Client: What is the target, and where does the binder sit?

Consultant: It is a DUF4242 domain-containing protein from Pseudomonadota, possibly just one domain of it. The site spans helices and adjoining loops, mixing hydrophobic and acidic side chains. Every structure and outcome here is computed, with no experimental check.

Client: The target sequence is: MNNYIVTHTFKSKEAKEAFAKAGEGISEEEQIQSMTGENAACQMSWETPGDSLTMFCYWKAKSPDDVNTMLADYNEFFEPHQFELTNEPIKFTA

The starting nanobody, numbered sequentially along its chain, is: QVQLVESGGGLVQVGGSLRLSCVVSGSNFDLRPVGWYRQAPGKRREMVADINSRGDANYAGSVKGRFTISRDNAKKTSYLQMNNVKPEDTGVYYCRLLTMLNYWGQGTQVTVSS

Folding the sequences together gives this model.
Amino acid sequence: MNNYIVTHTFKSKEAKEAFAKAGEGISEEEQIQSMTGENAACQMSWETPGDSLTMFCYWKAKSPDDVNTMLADYNEFFEPHQFELTNEPIKFTA
Amino acid sequence: QVQLVESGGGLVQVGGSLRLSCVVSGSNFDLRPVGWYRQAPGKRREMVADINSRGDANYAGSVKGRFTISRDNAKKTSYLQMNNVKPEDTGVYYCRLLTMLNYWGQGTQVTVSS
Repeated sequence: MNNYIVTHTFKSKEAKEAFAKAGEGISEEEQIQSMTGENAACQMSWETPGDSLTMFCYWKAKSPDDVNTMLADYNEFFEPHQFELTNEPIKFTA
Repeated sequence: QVQLVESGGGLVQVGGSLRLSCVVSGSNFDLRPVGWYRQAPGKRREMVADINSRGDANYAGSVKGRFTISRDNAKKTSYLQMNNVKPEDTGVYYCRLLTMLNYWGQGTQVTVSS
């Protein structure tokens, strides 16, 4: 398993709004299960404030292709995802 | 686009059996947990069973020991085997693919008669 910081970019403001609407009513447990697989699992996610179209996620995955496979159901909403291979995160609090 | 089609519903006698099917297209089905839910008239939709990508199943207490969820990844299909059905099992049964998107099928009616 490798560590990736992944940038997800919505295709448009309309796509961002459509994604949010399509996800209404999804519980936190269901969100976690949908992003957890044998070959890729999302660890942390950050949305950006304001009119920004980006999200940042920390993934543990065997490869970028495994993340793309996990996210293929959402391709209509996003530009191609961008990957940065990283080391293990360092947590400076608690 | 993800599509889910439930089938196999109908009339069944109390104590009888029925097998529901859910065929999924337009998704990485093999990676996704599948859930079965039901809704009786005037009631909220409730979870009945779910099965993860490895085949691990969970059941609502009211159906445990009577219903069995399964999946066939080659056919992109989930099954709900309903045994020893009771009047309270009457309702519309829905399958759901657990994603970040709230996708539901159209449902299939199950009516348990005495």

Each variant edits the best design so far. In the binder's CDR3, Met100 packs against target Gln31, Met35 and Tyr74, and its backbone hydrogen-bonds to Tyr74. Does Met100Phe improve predicted binding?

Consultant: No, it makes predicted binding worse, so Met100 stays. The variant has no reliable placement on the target, which leaves the cause unclear.

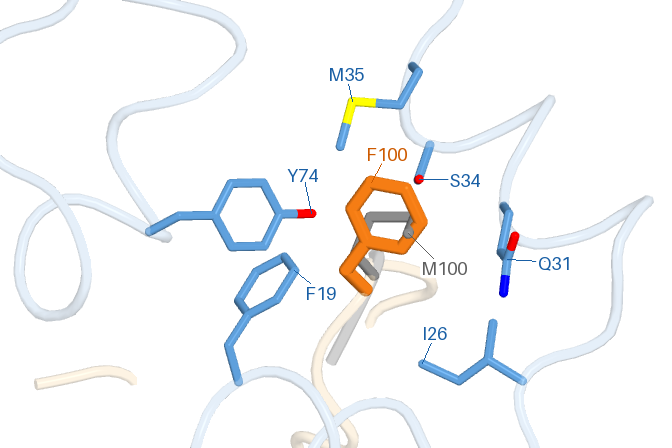
Met100Phe near target Gln31, Met35 and Tyr74, with the old side chain gray, the new one orange and target residues blue. Each close-up shows one of several predicted models, with close polar atoms joined by dashes; the text goes by what most predictions agree on, which may be fewer bonds.

Client: CDR3's Leu98 grazes target Glu30, Gln33 and Ser34, while Thr99 and Met100 rest on target Tyr74. Do Leu98Glu, Thr99Gln and Met100Asn bring stronger binding?

Consultant: No, predicted binding weakens greatly, and the pose is uncertain. Polar replacements may spoil the hydrophobic packing, and Glu98 could repel target Glu30, but their effects cannot be separated.

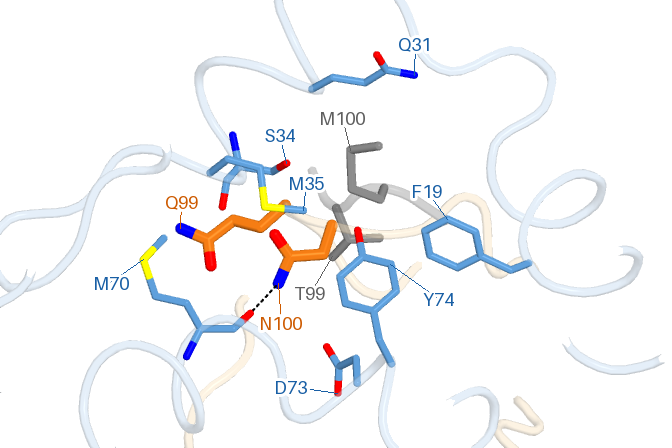
Met100Asn and Thr99Gln near target Gln31, Met35 and Tyr74.

Client: CDR1's Arg32 salt-bridges to target Asp73 and hydrogen-bonds to the Ser34 and Met70 backbones. Binder Leu101 packs against target Phe19, Tyr74 and Phe77; binder Asn102 hydrogen-bonds to target Ala22 and Glu24. Would Arg32Gln, Leu101Phe and Asn102Tyr be a gain or a loss?

Consultant: A predicted loss, with no dependable pose. Two new rings might crowd the CDR3 contact, though any of the three edits could be responsible.

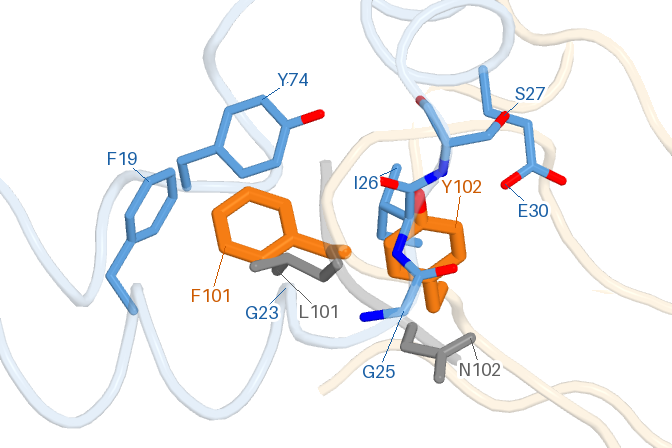
Leu101Phe and Asn102Tyr laid onto the earlier design's pose, near target Phe19, Ile26 and Tyr74.

Client: In CDR1, Gly26 skims target Asp73 and Ser27 hydrogen-bonds to it. CDR3's Tyr103 has no lasting contact. Say what Gly26Leu, Ser27Gly and Tyr103Phe do to the interaction.

Consultant: They loosen it in the prediction, and the placement is doubtful. Moving the glycine may reshape CDR1, besides removing serine's hydroxyl.

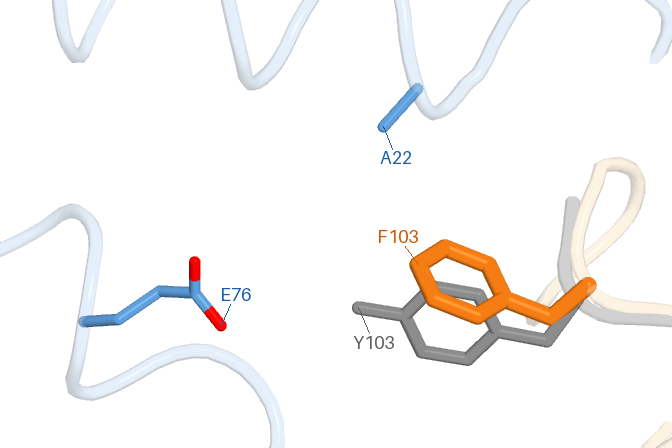
Tyr103Phe laid onto the earlier design's pose, near target Ala22 and Glu76.

Client: Binder Met100 lies against target Met35 and Tyr74, binder Asn102 bonds to target Ala22 and Glu24, and binder Tyr103 is largely free. Where does the Met100Leu, Asn102Phe, Tyr103Phe variant stand?

Consultant: Behind in predicted binding, so the starting design remains the best so far. Without a trustworthy pose I can say only that making these positions hydrophobic together does not help.

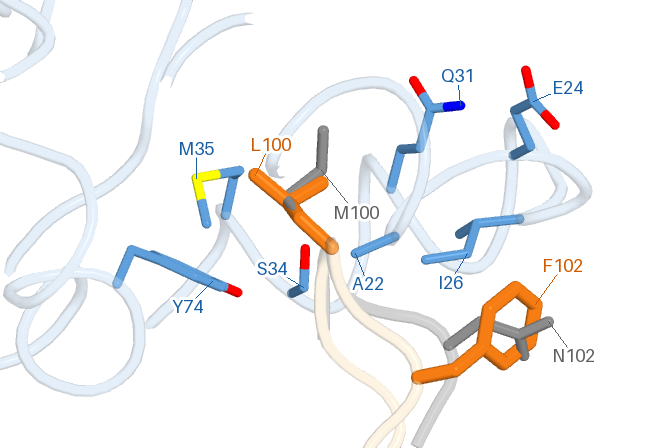
Met100Leu and Asn102Phe near target Ala22, Glu24, Met35 and Tyr74.

Client: CDR1's Pro33 just brushes target Gln33. Binder Leu101 meets target Phe19, Tyr74 and Phe77, and binder Asn102 touches target Ala22, Glu24 and Ile26. Do Pro33Arg, Leu101Ile and Asn102Ser improve binding?

Consultant: Yes, in the prediction, and all three carry forward. Arg33 salt-bridges to target Glu30, taking over from binder Arg96. Ile101 keeps the aromatic contacts and adds target Ala22 and Gly23, while Ser102 keeps only the backbone bond to Ala22. Binder Thr99 gains a hydrogen bond to target Tyr74, and binder Tyr103 one to target Asp73's backbone, though binder Leu31 leaves target Thr69. Charge pairing and a snugger fit plausibly help, but no edit earns sole credit.

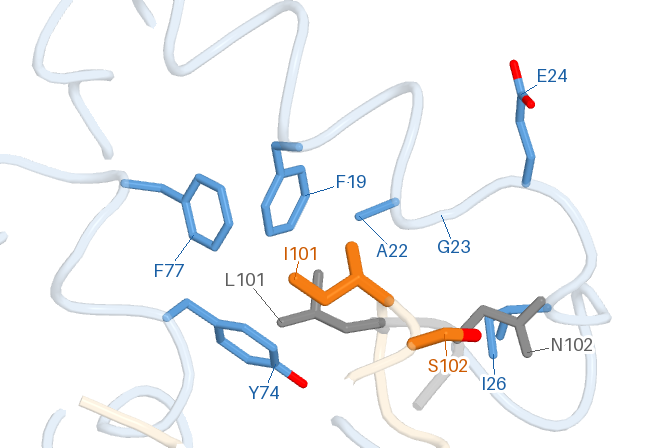
Leu101Ile and Asn102Ser near target Phe19, Ala22, Gly23, Tyr74 and Phe77.

Client: Binder Ser27 and Tyr103 hydrogen-bond to target Asp73, and binder Ser102 to target Ala22. Do Ser27Arg, Ser102Asn and Tyr103Pro bring stronger binding than the best design so far?

Consultant: No, modelled binding weakens sharply, with no settled pose. Both side chains bonding to Asp73 are replaced, and proline may distort the end of CDR3.

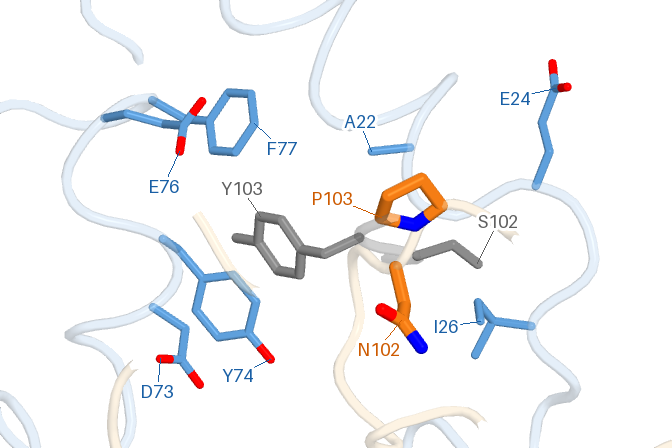
Ser102Asn and Tyr103Pro near target Ala22, Asp73 and Tyr74.

Client: Binder Arg32 still bonds to target Asp73 and the Ser34 and Met70 backbones. Would Arg32Phe be a gain or a loss?

Consultant: A predicted gain, and it is kept. Phe32 packs against Ser34 and Asp73, and binder Asn28 adds a hydrogen bond to Asp73. A ring may cover this surface better than a flexible arginine, whose salt bridge must repay the cost of shedding water.

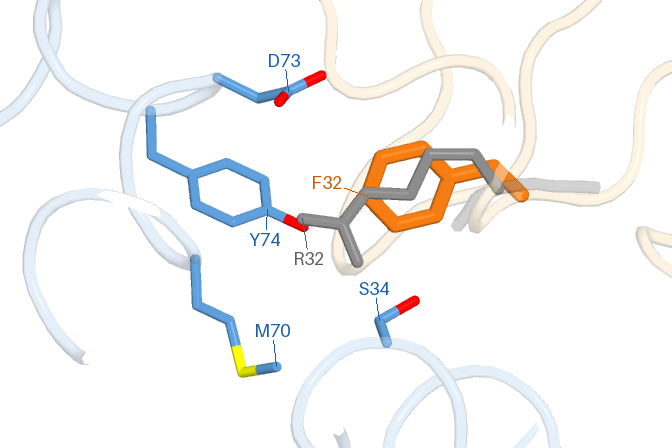
Arg32Phe near target Ser34, Met70, Asp73 and Tyr74.

Client: Binder Arg33 forms a salt bridge with target Glu30. Say what Arg33Lys does to the interaction.

Consultant: Nothing notable; the predicted interaction holds, and Arg33 stays. Lysine packs against Glu30 and preserves the bridge, suggesting that either positive side chain serves.

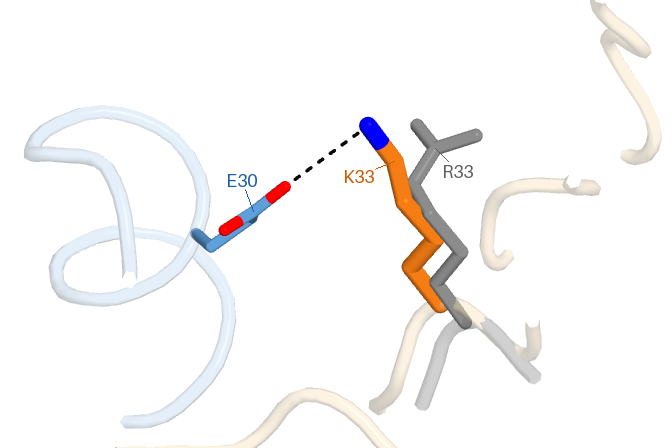
Arg33Lys beside target Glu30.

Client: Binder Ser27 bonds to target Asp73, which CDR3's Leu97 grazes, and binder Arg33 pairs with target Glu30. Where does the Ser27Phe, Arg33Lys, Leu97Ile variant stand?

Consultant: Far behind in predicted binding, and its placement is unreliable. Lysine alone is tolerated, so suspicion falls on the other edits. Phenylalanine may be too bulky for the serine's place, or isoleucine may shift CDR3.

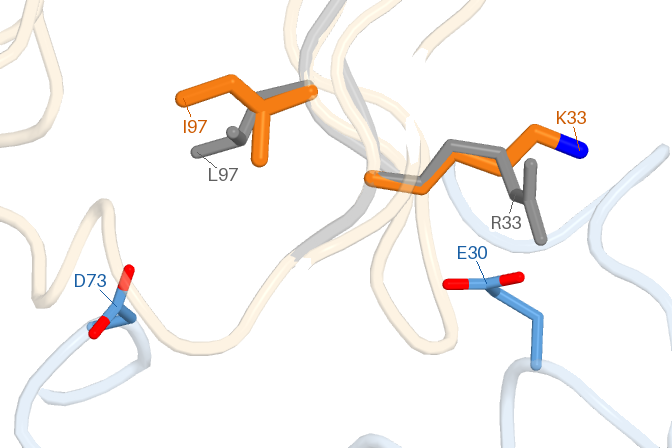
Arg33Lys and Leu97Ile laid onto the earlier design's pose, near target Glu30 and Asp73.

Client: CDR2's Ala57 has no consistent target contact. Does Ala57Thr improve binding?

Consultant: No, the prediction is roughly neutral, and Ala57 stays. Threonine is also clear of the target, which probably explains it. Binder Ile101 loses its contact with target Tyr74 at no evident cost.

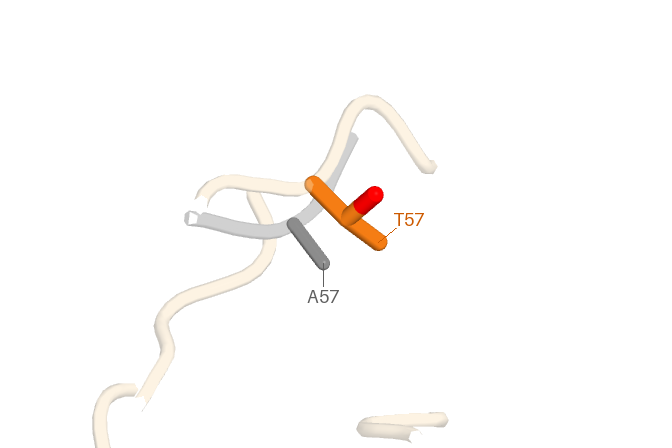
Ala57Thr, with no target residue close enough to draw.

Client: Its neighbour Asp56 also sits off the interface. Does Asp56Ile bring stronger binding?

Consultant: No; predicted binding about matches the best design so far, so it is not adopted. Isoleucine finds nothing on the target to pack against, and binder Ile101 again slips off target Tyr74.

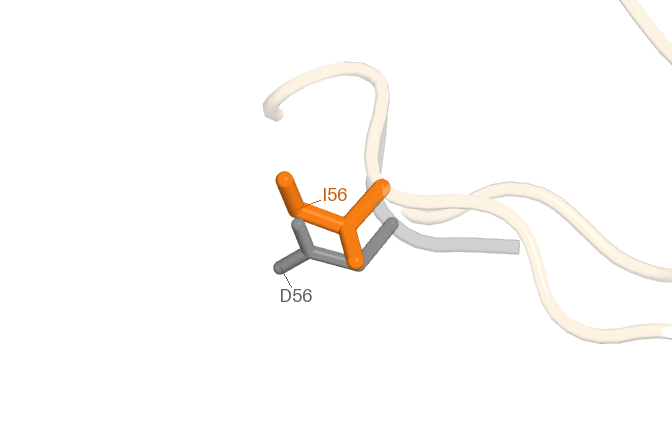
Asp56Ile, with no target residue near enough to show.

Client: Binder Arg96 and Tyr103 hydrogen-bond to the backbones of target Gly25 and Asp73, respectively. Binder Ile101 nestles among target Phe19, Tyr74 and Phe77. Would Arg96Gly, Ile101Thr and Tyr103Asp be a gain or a loss?

Consultant: A large predicted loss, with no credible pose. Likely contributors are a lost hydrogen bond, a smaller polar residue among the rings, and a negative charge near an acidic surface.

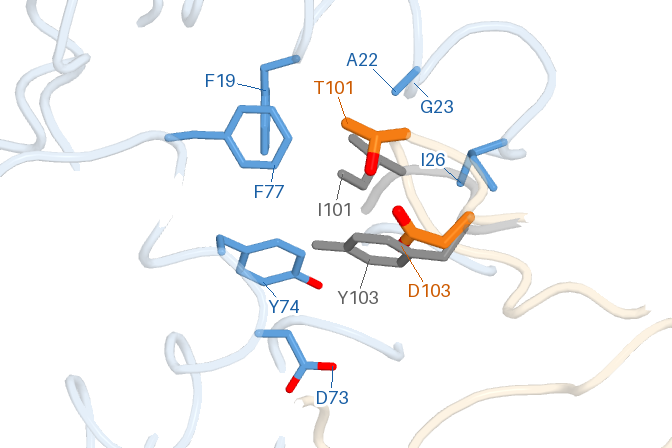
Ile101Thr and Tyr103Asp laid onto the earlier design's pose, near target Phe19, Asp73, Tyr74 and Phe77.

Client: Binder Phe32 rests against target Ser34 and Asp73. Say what Phe32Tyr does to the interaction.

Consultant: Nothing notable in the prediction, so Phe32 stays. Tyrosine keeps the packing and hydrogen-bonds to Asp73, while binder Ser27 loses its own bond there and binder Leu31 picks up target Met70. The exchanges may simply cancel.

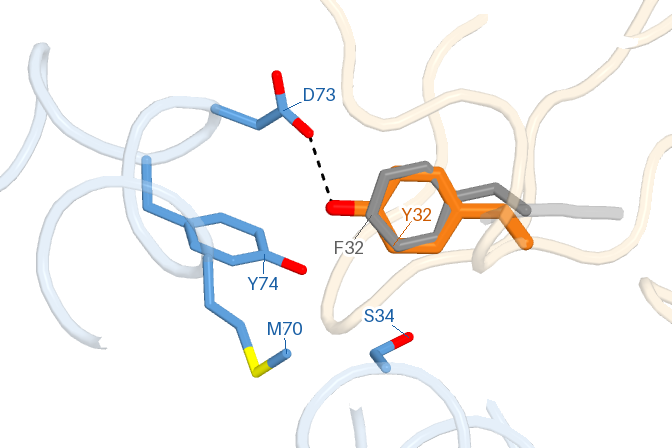
Phe32Tyr near target Ser34, Met70 and Asp73.

Client: CDR2's Ser53 skims target Gln33, and binder Asp56 makes no steady contact. Binder Met100 packs against target Gln31, Ser34, Met35 and Tyr74. Where does the Ser53Asn, Asp56Ile, Met100Phe variant stand?

Consultant: Ahead in predicted binding, and all three carry forward. Phe100 gives up Ser34 but reaches target Phe19 and adds a backbone hydrogen bond to Gln31. Asn53 still only skims Gln33, and Ile56 remains clear of the target. That points to Phe100, without isolating it. The same edit hurts the starting design, so its value seems to depend on other residues, perhaps neighbouring Ile101.

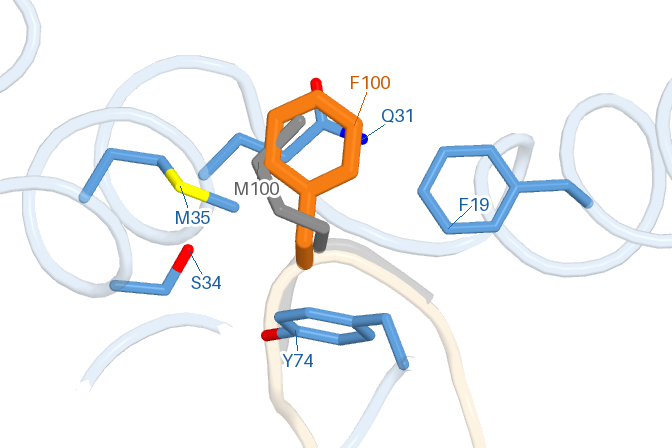
Met100Phe near target Phe19, Gln31, Met35 and Tyr74.

Client: Binder Phe100 now sits among target Phe19, Gln31, Met35 and Tyr74. Does Phe100Tyr improve binding?

Consultant: No, it makes predicted binding far worse, and the pose becomes uncertain. Only a hydroxyl is added, so this mostly hydrophobic pocket probably lacks room or a bonding partner for it.

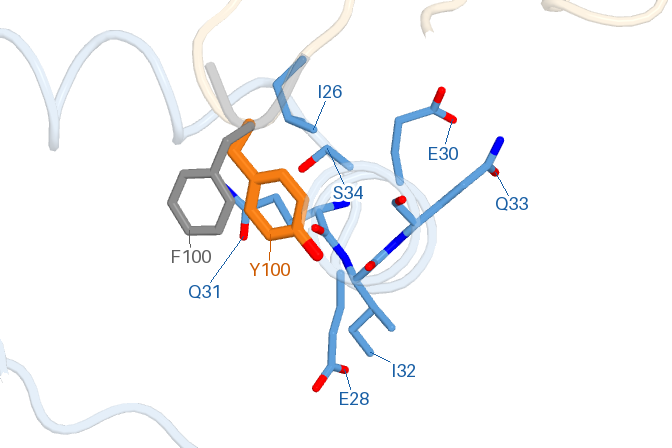
Phe100Tyr laid onto the earlier design's pose, near target Ile26, Glu30, Gln31 and Ser34.

Client: Binder Leu98 packs against target Ile26. Does Leu98Arg bring stronger binding?

Consultant: No, computed binding weakens greatly, with no convincing placement. Although target Glu30 is nearby, a long charged side chain is probably a poor substitute for leucine against Ile26.

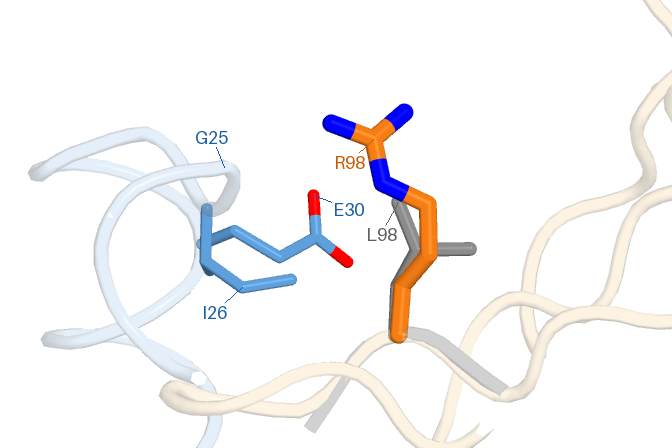
Leu98Arg laid onto the earlier design's pose, near target Gly25, Ile26 and Glu30.

Client: Which design is best overall?

Consultant: The one carrying Arg32Phe, Pro33Arg, Ser53Asn, Asp56Ile, Met100Phe, Leu101Ile and Asn102Ser. Its predicted binding is far better than the start's, and its interface is modelled with confidence. Its sequence is: QVQLVESGGGLVQVGGSLRLSCVVSGSNFDLFRVGWYRQAPGKRREMVADINNRGIANYAGSVKGRFTISRDNAKKTSYLQMNNVKPEDTGVYYCRLLTFISYWGQGTQVTVSS

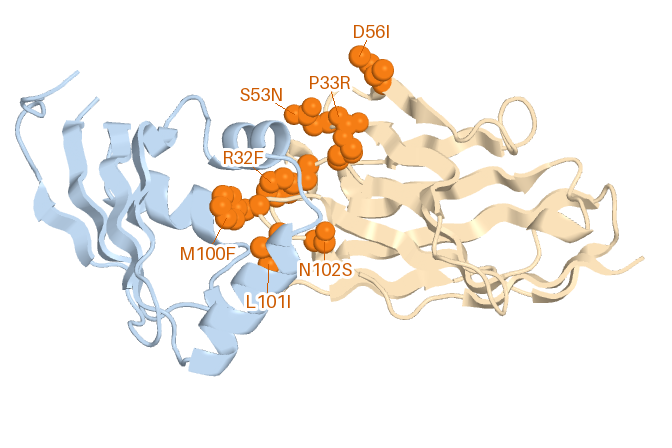
The whole final complex, with the target pale blue, the binder pale orange and side chains that differ from the start as orange spheres.

Client: What does this target want from a binder?

Consultant: The predictions favor a hydrophobic CDR3 centre: Leu98 against target Ile26, and Phe100 and Ile101 against the patch formed by target Phe19, Met35, Tyr74 and Phe77. Phe100 succeeds only in company with other edits. Around that centre, binder Arg96, Thr99, Ser102 and Tyr103 hydrogen-bond to target Gly25, Tyr74, Ala22 and Asp73, respectively.

In CDR1 they favor phenylalanine or tyrosine at binder position 32, arginine or lysine at 33 facing target Glu30, and small polar Ser27 and Asn28 beside target Asp73. Single edits at CDR2 positions 56 and 57 matter little.

The clearest things they disfavor are tyrosine at binder position 100 and arginine at 98. More tentatively, since these edits come in groups, they argue against replacing binder Ser27 or Tyr103, putting rings at 102, or placing polar side chains at 100 and 101.